Client: The target is a Colicin D immunity protein domain-containing protein from Burkholderiaceae.

Target sequence: MQTTELLQELIDAVEAGGDAATFLGEAFISFYRGGKNKVDLRDSCKLDQRNFQLFTEMLTLRRRPGWSDDELHRVEQQIKKLLQITA

Starting nanobody: EVQLVESGGGLVQPGGSLTLSCAASGSSIKDAVVAWYRQAPGKKRELVAGILPNGKGFYMDSVKGRFTISRDNAKNSVYLQMNSLRAEDTAVYYCTAITYDERLGFIPMYWGQGTLVTVSS

Co-folded model of the target and the binder:
Amino acid sequence: MQTTELLQELIDAVEAGGDAATFLGEAFISFYRGGKNKVDLRDSCKLDQRNFQLFTEMLTLRRRPGWSDDELHRVEQQIKKLLQITA
Amino acid sequence: EVQLVESGGGLVQPGGSLTLSCAASGSSIKDAVVAWYRQAPGKKRELVAGILPNGKGFYMDSVKGRFTISRDNAKNSVYLQMNSLRAEDTAVYYCTAITYDERLGFIPMYWGQGTLVTVSS
């Protein structure tokens, strides 16, 4: 999955809402910021097949050629807004 | 410092079966998300199957009904049972495990050298 497509699919999945969306959004924030936002991997049981794929792919983002901290930060800000709206 | 070693690949005829192993050492993977990927010659690496800490498995449509993923936490290992193999299943297969450390955050475990599966008559 291309990086641009992956990031948009992550935003769309969080926007769709529900328990899987909350897990994906919190996992992305934890991935970006590190240990400040704890995520319990046992909560991954809430994932369906598509969201499982998105979860595993997002953890590769910093290993991809041309990855950008500014781009990941913008996506984190969008996800934070979506999680606050859905709460 | 978790190390993953893939094994169990080989040459098999169409319709045959193989069991791949992903053995971990250094630390437990009982709370990890483990996934199998594959890469065919000239193609991008693709997700095949995954398993959650609670044992729930996920399968991409191309392998659903033919492959079964399982974990044996006592052996610190994950297995991919591949049945009804087809020529398009020919690839190098890799496993990865994702864990979380309170100090370091997500700890993605990179796949190693992989194990080659060849399906040919």
């Amino acid at each position: 999955m291309q990086t641009t497509e992956l990031l948009q699919e992550l935003i769309d999945a969080v926007e769709a809402g529900g328990d899987a969306a909350t897990f994906l959004g919190e996992a992305f924030i934890s991935f970006y910021r590190g240990g400040k936002n704890k995520v319990d991997l046992r909560d991954s049981c809430k994932l369906d097949q598509r969201n499982f794929q998105l979860f595993t792919e997002m953890l590769t983002l910093r290993r991809r050629p041309g990855w950008s901290d500014d781009e990941l930060h913008r996506v984190e800000q969008q996800i934070k807004k979506l999680l606050q709206i859905t709460a | 410092e978790v190390q993953l070693v893939e094994s169990g690949g080989g040459l098999v005829q169409p319709g045959g079966s193989l069991t791949l192993s992903c053995a971990a050492s250094g630390s437990s993977i009982k709370d990890a998300v483990v996934a199998w990927y594959r890469q065919a010659p000239g193609k991008k690496r693709e997700l095949v199957a995954g398993i959650l800490p609670n044992g729930k498995g996920f399968y991409m449509d191309s392998v659903k009904g033919r492959f079964t993923i399982s974990r044996d936490n006592a052996k610190n290992s994950v297995y991919l049972q591949m049945n009804s193999l087809r020529a398009e299943d020919t690839a190098v297969y890799y496993c990865t495990a994702i864990t979380y450390d309170e100090r370091l955050g997500f700890i993605p475990m990179y796949w190693g050298q992989g194990t080659l599966v060849t399906v040919s008559s």

Consultant: Every structure and every effect on binding discussed here is computed, not measured.

Client: How does V33W+G105N in the binder fare?

Consultant: It ranks far worse than the start. Binder V33, in CDR1, rests against target F52 and F55, while G105, in CDR3, grazes target G34 and G35. The variant has no reliable pose. Tryptophan may crowd the aromatic patch, but neither swap is isolated.

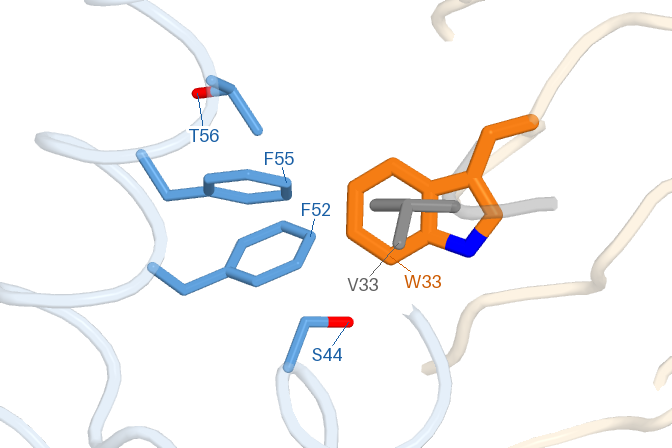
V33W beside target S44, F52, F55 and T56, with the old side chain gray, the new one orange and target residues blue. Throughout, dashed lines are the polar contacts of just the one model drawn; the text follows the consensus of the predictions, so the two can differ.

Client: What about N54S+Y59F in CDR2?

Consultant: It scores far below the start. Originally, binder N54 brushes target C45 and the Y59 backbone hydrogen-bonds to target Q49; the variant cannot be placed with confidence. Phenylalanine could make the same backbone bond, so the contacts leave the drop unexplained.

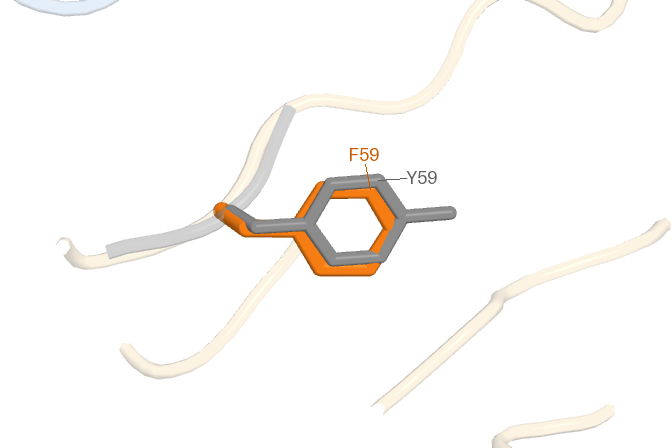
Y59F, with the variant laid onto the starting pose.

Client: And L52P+I107L?

Consultant: It comes out far ahead in the prediction and becomes the incumbent. In CDR2, L52 lies against target S44, C45 and F52, whereas proline keeps only C45. Binder Y37 gains a hydrogen bond to target E57, binder N54 gains one to the target R42 backbone, and binder V33 trades target F55 for L41. Position 107, in CDR3, has no steady contact either way. Proline may set a useful loop shape, though the swaps share the credit.

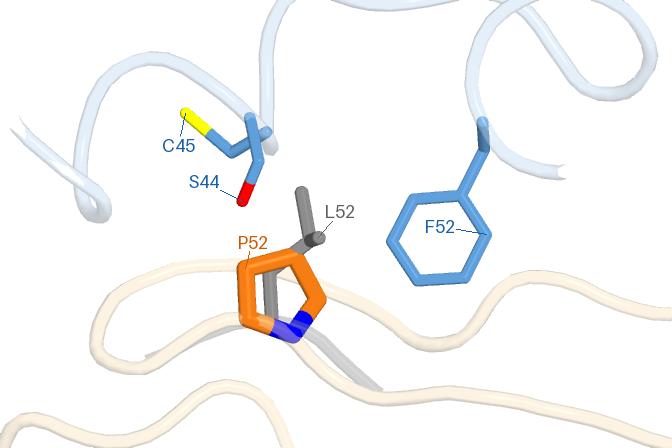
L52P with target S44, C45 and F52.

Client: Building on that, what does F58A+L104Q do?

Consultant: It is expected to hurt. Binder F58, in CDR2, spreads across target C45, L47, D48, Q49 and F52, but alanine reaches only F52. Position 104, in CDR3, stays marginal, and binder N54 loses its bond to target R42. Lost packing may contribute, though the glutamine cannot be excluded.

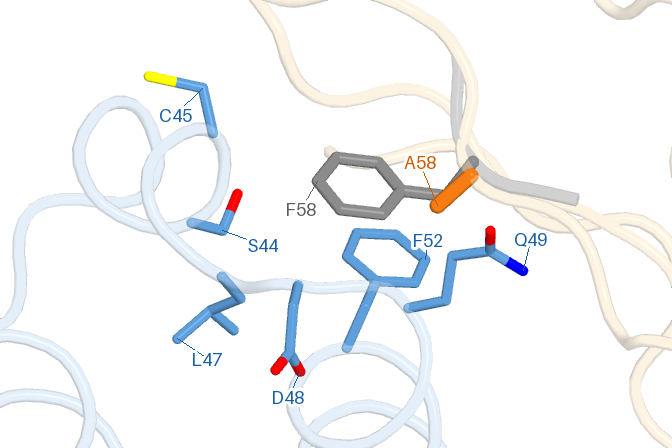
F58A with target C45, L47, D48, Q49 and F52.

Client: What about L104G alone?

Consultant: It is predicted to be tolerated, ranking about level, so the incumbent stays. Leucine skims target G35 and K36, and glycine skims S30, G35 and K38, suggesting this side chain contributes little. Binder Y37 loses its bond to target E57, while binder Y100 and M109 gain bonds to target V39 and R63, respectively.

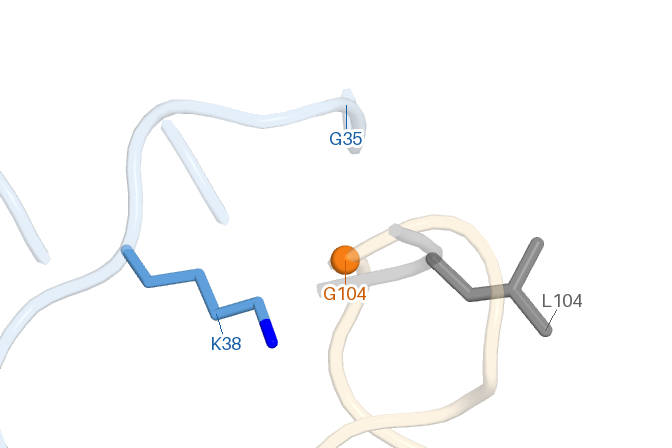
L104G with target G35 and K38.

Client: How does G50M compare?

Consultant: It falls far behind in the prediction. Binder G50, in CDR2, hardly meets target F52. Methionine packs against that ring, but the hydrogen bonds to target E57 and R42 disappear. A side chain here may disturb how the surrounding surfaces meet.

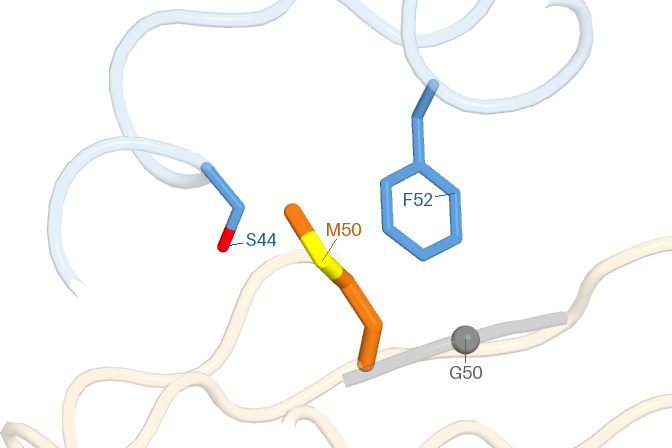
G50M with target S44 and F52.

Client: And M109S, in CDR3?

Consultant: It is predicted to be very damaging. Methionine leans on target L59; with serine, there is instead a backbone hydrogen bond to target R63. The bonds to target E57 and R42 also go. The polar contact apparently cannot replace the hydrophobic one.

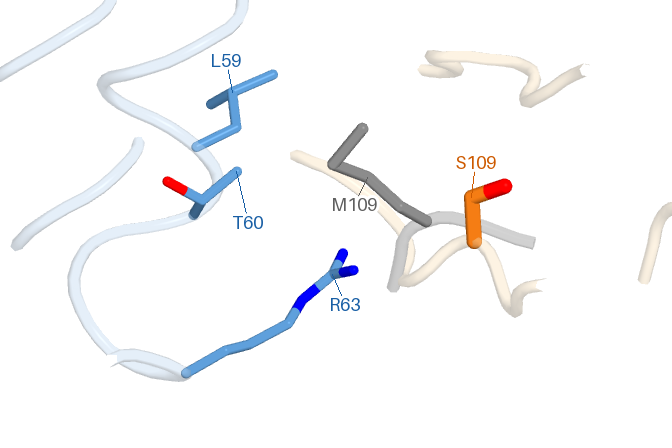
M109S with target L59, T60 and R63.

Client: What happens with I51F+Y59H?

Consultant: This CDR2 pair ranks worse than the incumbent. Position 51 loses its faint contact with target F52, and position 59 its backbone bond to target Q49. Binder F58 also comes away from target C45 and L47. The segment may shift, through either swap or both.

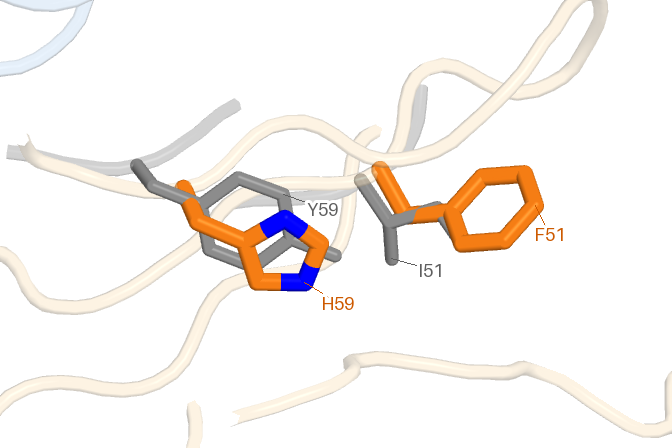
The binder swaps Y59H and I51F.

Client: What does G50Y give?

Consultant: It scores below the incumbent. Where glycine only grazes target F52, tyrosine packs against it and hydrogen-bonds to the target L47 backbone, yet the bonds to target E57 and R42 vanish again. Its added bond may explain why it costs less than the smaller methionine.

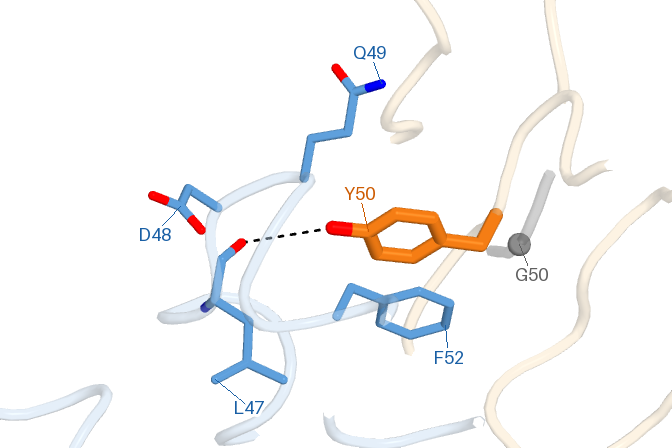
G50Y with target L47, D48, Q49 and F52.

Client: How about V33H?

Consultant: It is expected to hurt badly. Valine sits against target L41 and F52, and with histidine no dependable pose emerges. A larger, polar ring probably fits this hydrophobic spot poorly.

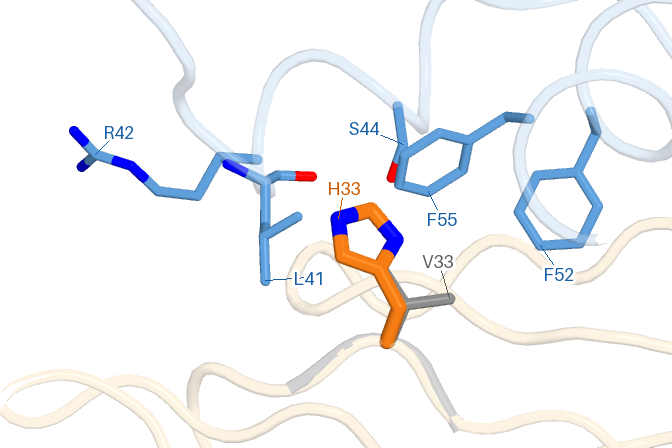
V33H laid onto the incumbent's pose, with target L41, R42, S44, F52 and F55.

Client: And A32L+F106I?

Consultant: It ranks far worse. Position 32, in CDR1, only brushes target L41 either way. Binder F106, in CDR3, covers target A27, S30, F31, F55 and L59; isoleucine lets go of F31 and F55, though its backbone bonds to S30. The bonds to target E57 and R42 are lost too. Reduced aromatic packing is a plausible cause, but A32L may contribute.

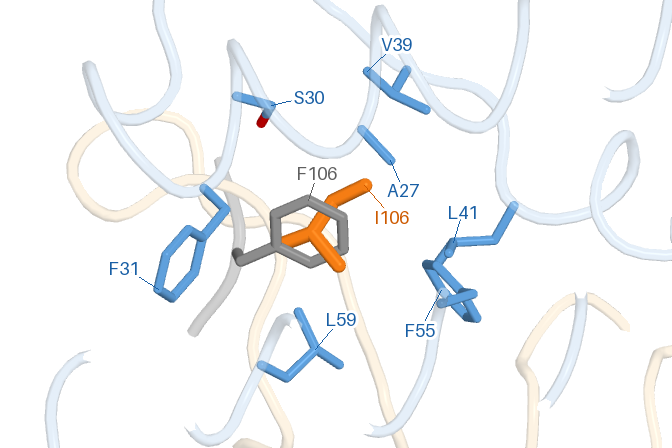
F106I with target A27, S30, F31, F55 and L59.

Client: Where does V33L land?

Consultant: Far below the incumbent in the prediction. Leucine still meets target L41 and F52, but its neighbours rearrange: binder Y37 loses target E57, binder L47 loses target Q53, and binder P52 loses target C45. Even a little extra hydrophobic bulk seems too much here.

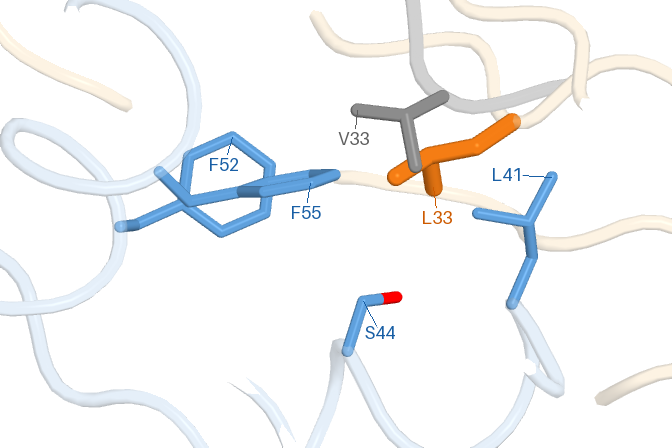
V33L with target L41, S44, F52 and F55.

Client: What about F106P?

Consultant: It is predicted to be damaging. Proline touches target S30 and G34, giving up the ring's contacts with A27, F31, F55 and L59. As with isoleucine, thinner coverage of that hydrophobic patch may be the cost.

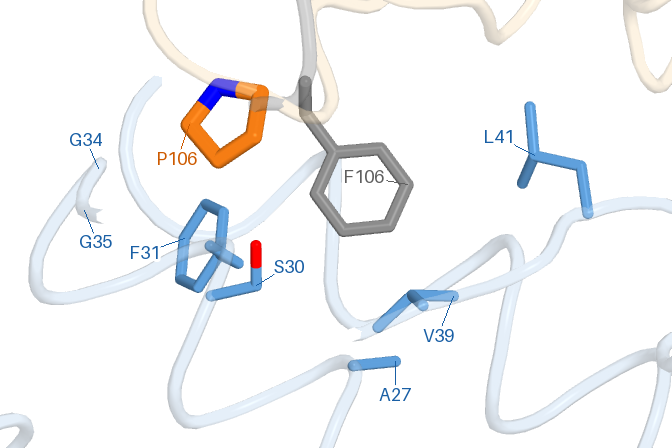
F106P with target A27, S30, F31 and G34.

Client: How does N54R fare?

Consultant: It scores far below the incumbent. Asparagine hydrogen-bonds to the target R42 backbone and nestles against R42 and C45. Arginine still touches R42, but loses the bond and brings positive charges together, which probably repel.

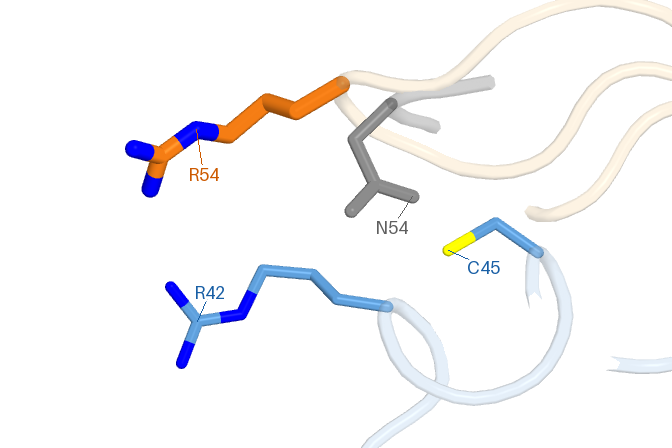
N54R with target R42 and C45.

Client: And L104I?

Consultant: It ranks about the same, and the incumbent stays. Isoleucine skims target G34 and G35 much as leucine skims G35 and K36, again suggesting an undemanding position.

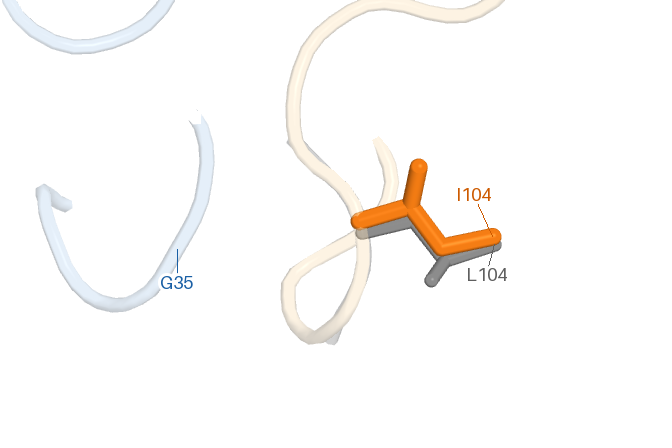
L104I with target G35.

Client: What does D31I+N54Y do?

Consultant: It comes out far behind, with no trustworthy predicted pose. Binder D31, in CDR1, only grazes target L41, whereas N54 bonds to the target R42 backbone. Losing asparagine would fit the other swaps at 54, although D31I is not separated from it.

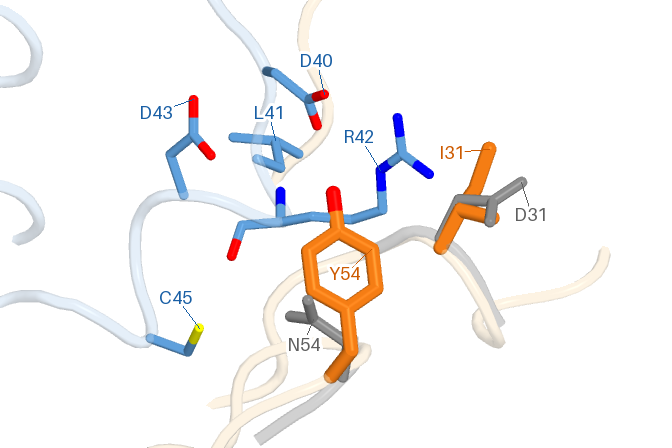
N54Y and D31I laid onto the incumbent's pose, with target D40, L41, R42, D43 and C45.

Client: How about Y100L, in CDR3?

Consultant: It is predicted to be advantageous and becomes the incumbent. Tyrosine hydrogen-bonds to target S30 and lies against S30, V39 and L41; leucine meets target N37 and L41. Binder V33 regains target F55, and binder Y37 adds a bond to target T56. Binder F106 leaves target A27, S30 and F31, and binder L107 now lies on target A27, S30 and L59. The smaller side chain may let the loop settle differently.

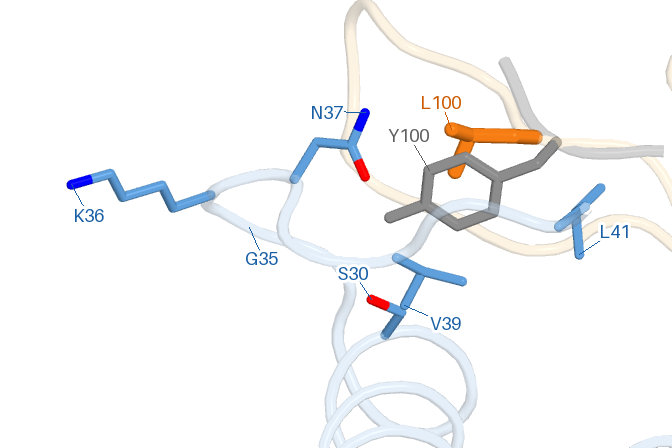
Y100L with target S30, N37, V39 and L41.

Client: On that background, what about F58I?

Consultant: It is predicted to be tolerated, scoring about level, so F58 stays. Isoleucine keeps target F52 but drops C45, L47, D48 and Q49, while the binder's own L47 picks up target F52. The ring's broad reach appears dispensable here.

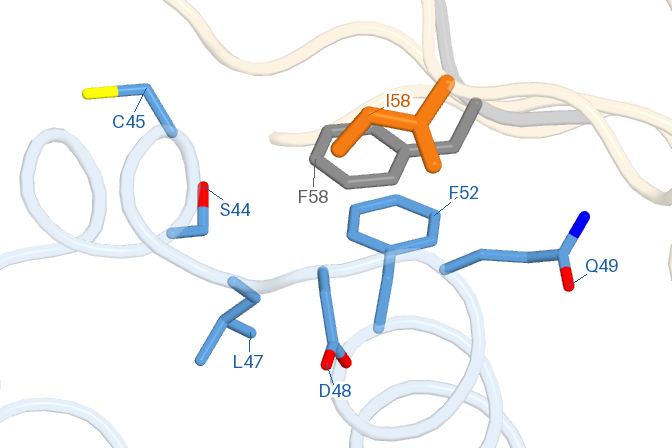
F58I with target C45, L47, D48, Q49 and F52.

Client: And F58T+L107Y?

Consultant: It ranks far worse. Threonine retains only target Q49 and F52. At 107, tyrosine keeps target L59 but exchanges A27 and S30 for N37, V39 and L41, hydrogen-bonding to N37 and the V39 backbone. Binder V33 loses target F55, and binder W111 loses target R63. Polarity at 58 or bulk at 107 could be responsible.

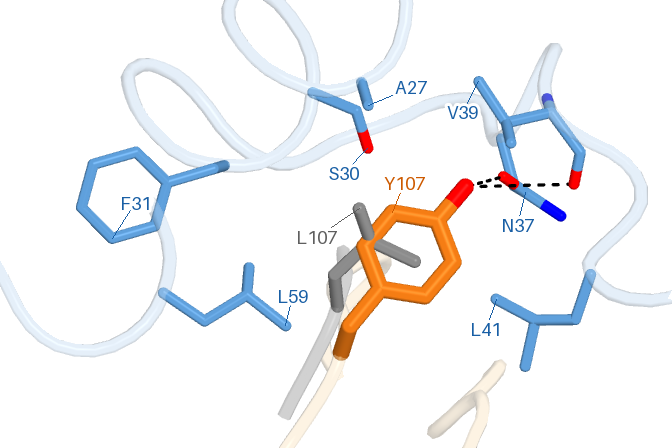
L107Y with target A27, S30, N37, V39, L41 and L59.

Client: Which design is best overall?

Consultant: The one carrying L52P+Y100L+I107L, which ranks far better than the start and has a confidently predicted interface.

Its sequence: EVQLVESGGGLVQPGGSLTLSCAASGSSIKDAVVAWYRQAPGKKRELVAGIPPNGKGFYMDSVKGRFTISRDNAKNSVYLQMNSLRAEDTAVYYCTAITLDERLGFLPMYWGQGTLVTVSS

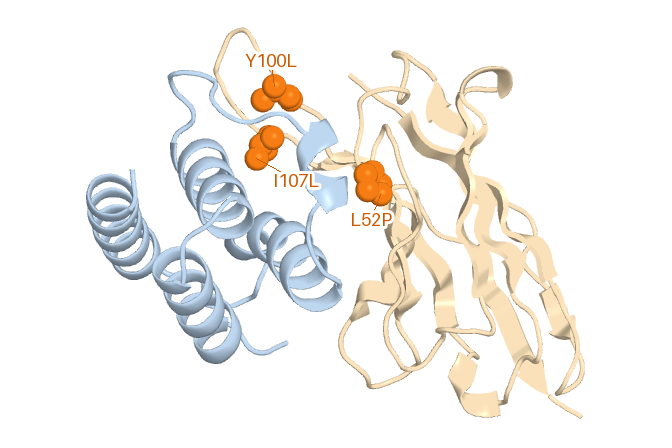
The whole final complex, with the target pale blue, the binder pale orange and side chains that differ from the start as orange spheres.

Client: So what does this target want from a binder?

Consultant: The predictions favor closely fitted hydrophobic side chains against the target's helices. Binder V33 meets target L41, F52 and F55, while binder I98, L107 and M109 gather around target L59. Leucine is preferred to tyrosine at binder 100. In CDR2, they favor glycine at 50, asparagine at 54 for the target R42 backbone, and phenylalanine or isoleucine at 58 against target F52. Binder P52 is favored together with L107.

Modelled hydrogen bonds surround that core, from binder Y37 to target T56 and E57, and from binder D61, K64 and the Y59 backbone to target Q49, though no single swap tests them. Binder 104 accepts glycine or isoleucine.

On the binder, the predictions argue against enlarging 33 or 50, putting a positive charge at 54, or replacing M109 with a small polar residue. Shrinking F106 also looks unfavorable, at least alongside Y100. A new contact often fails to pay when the surrounding interface is disturbed.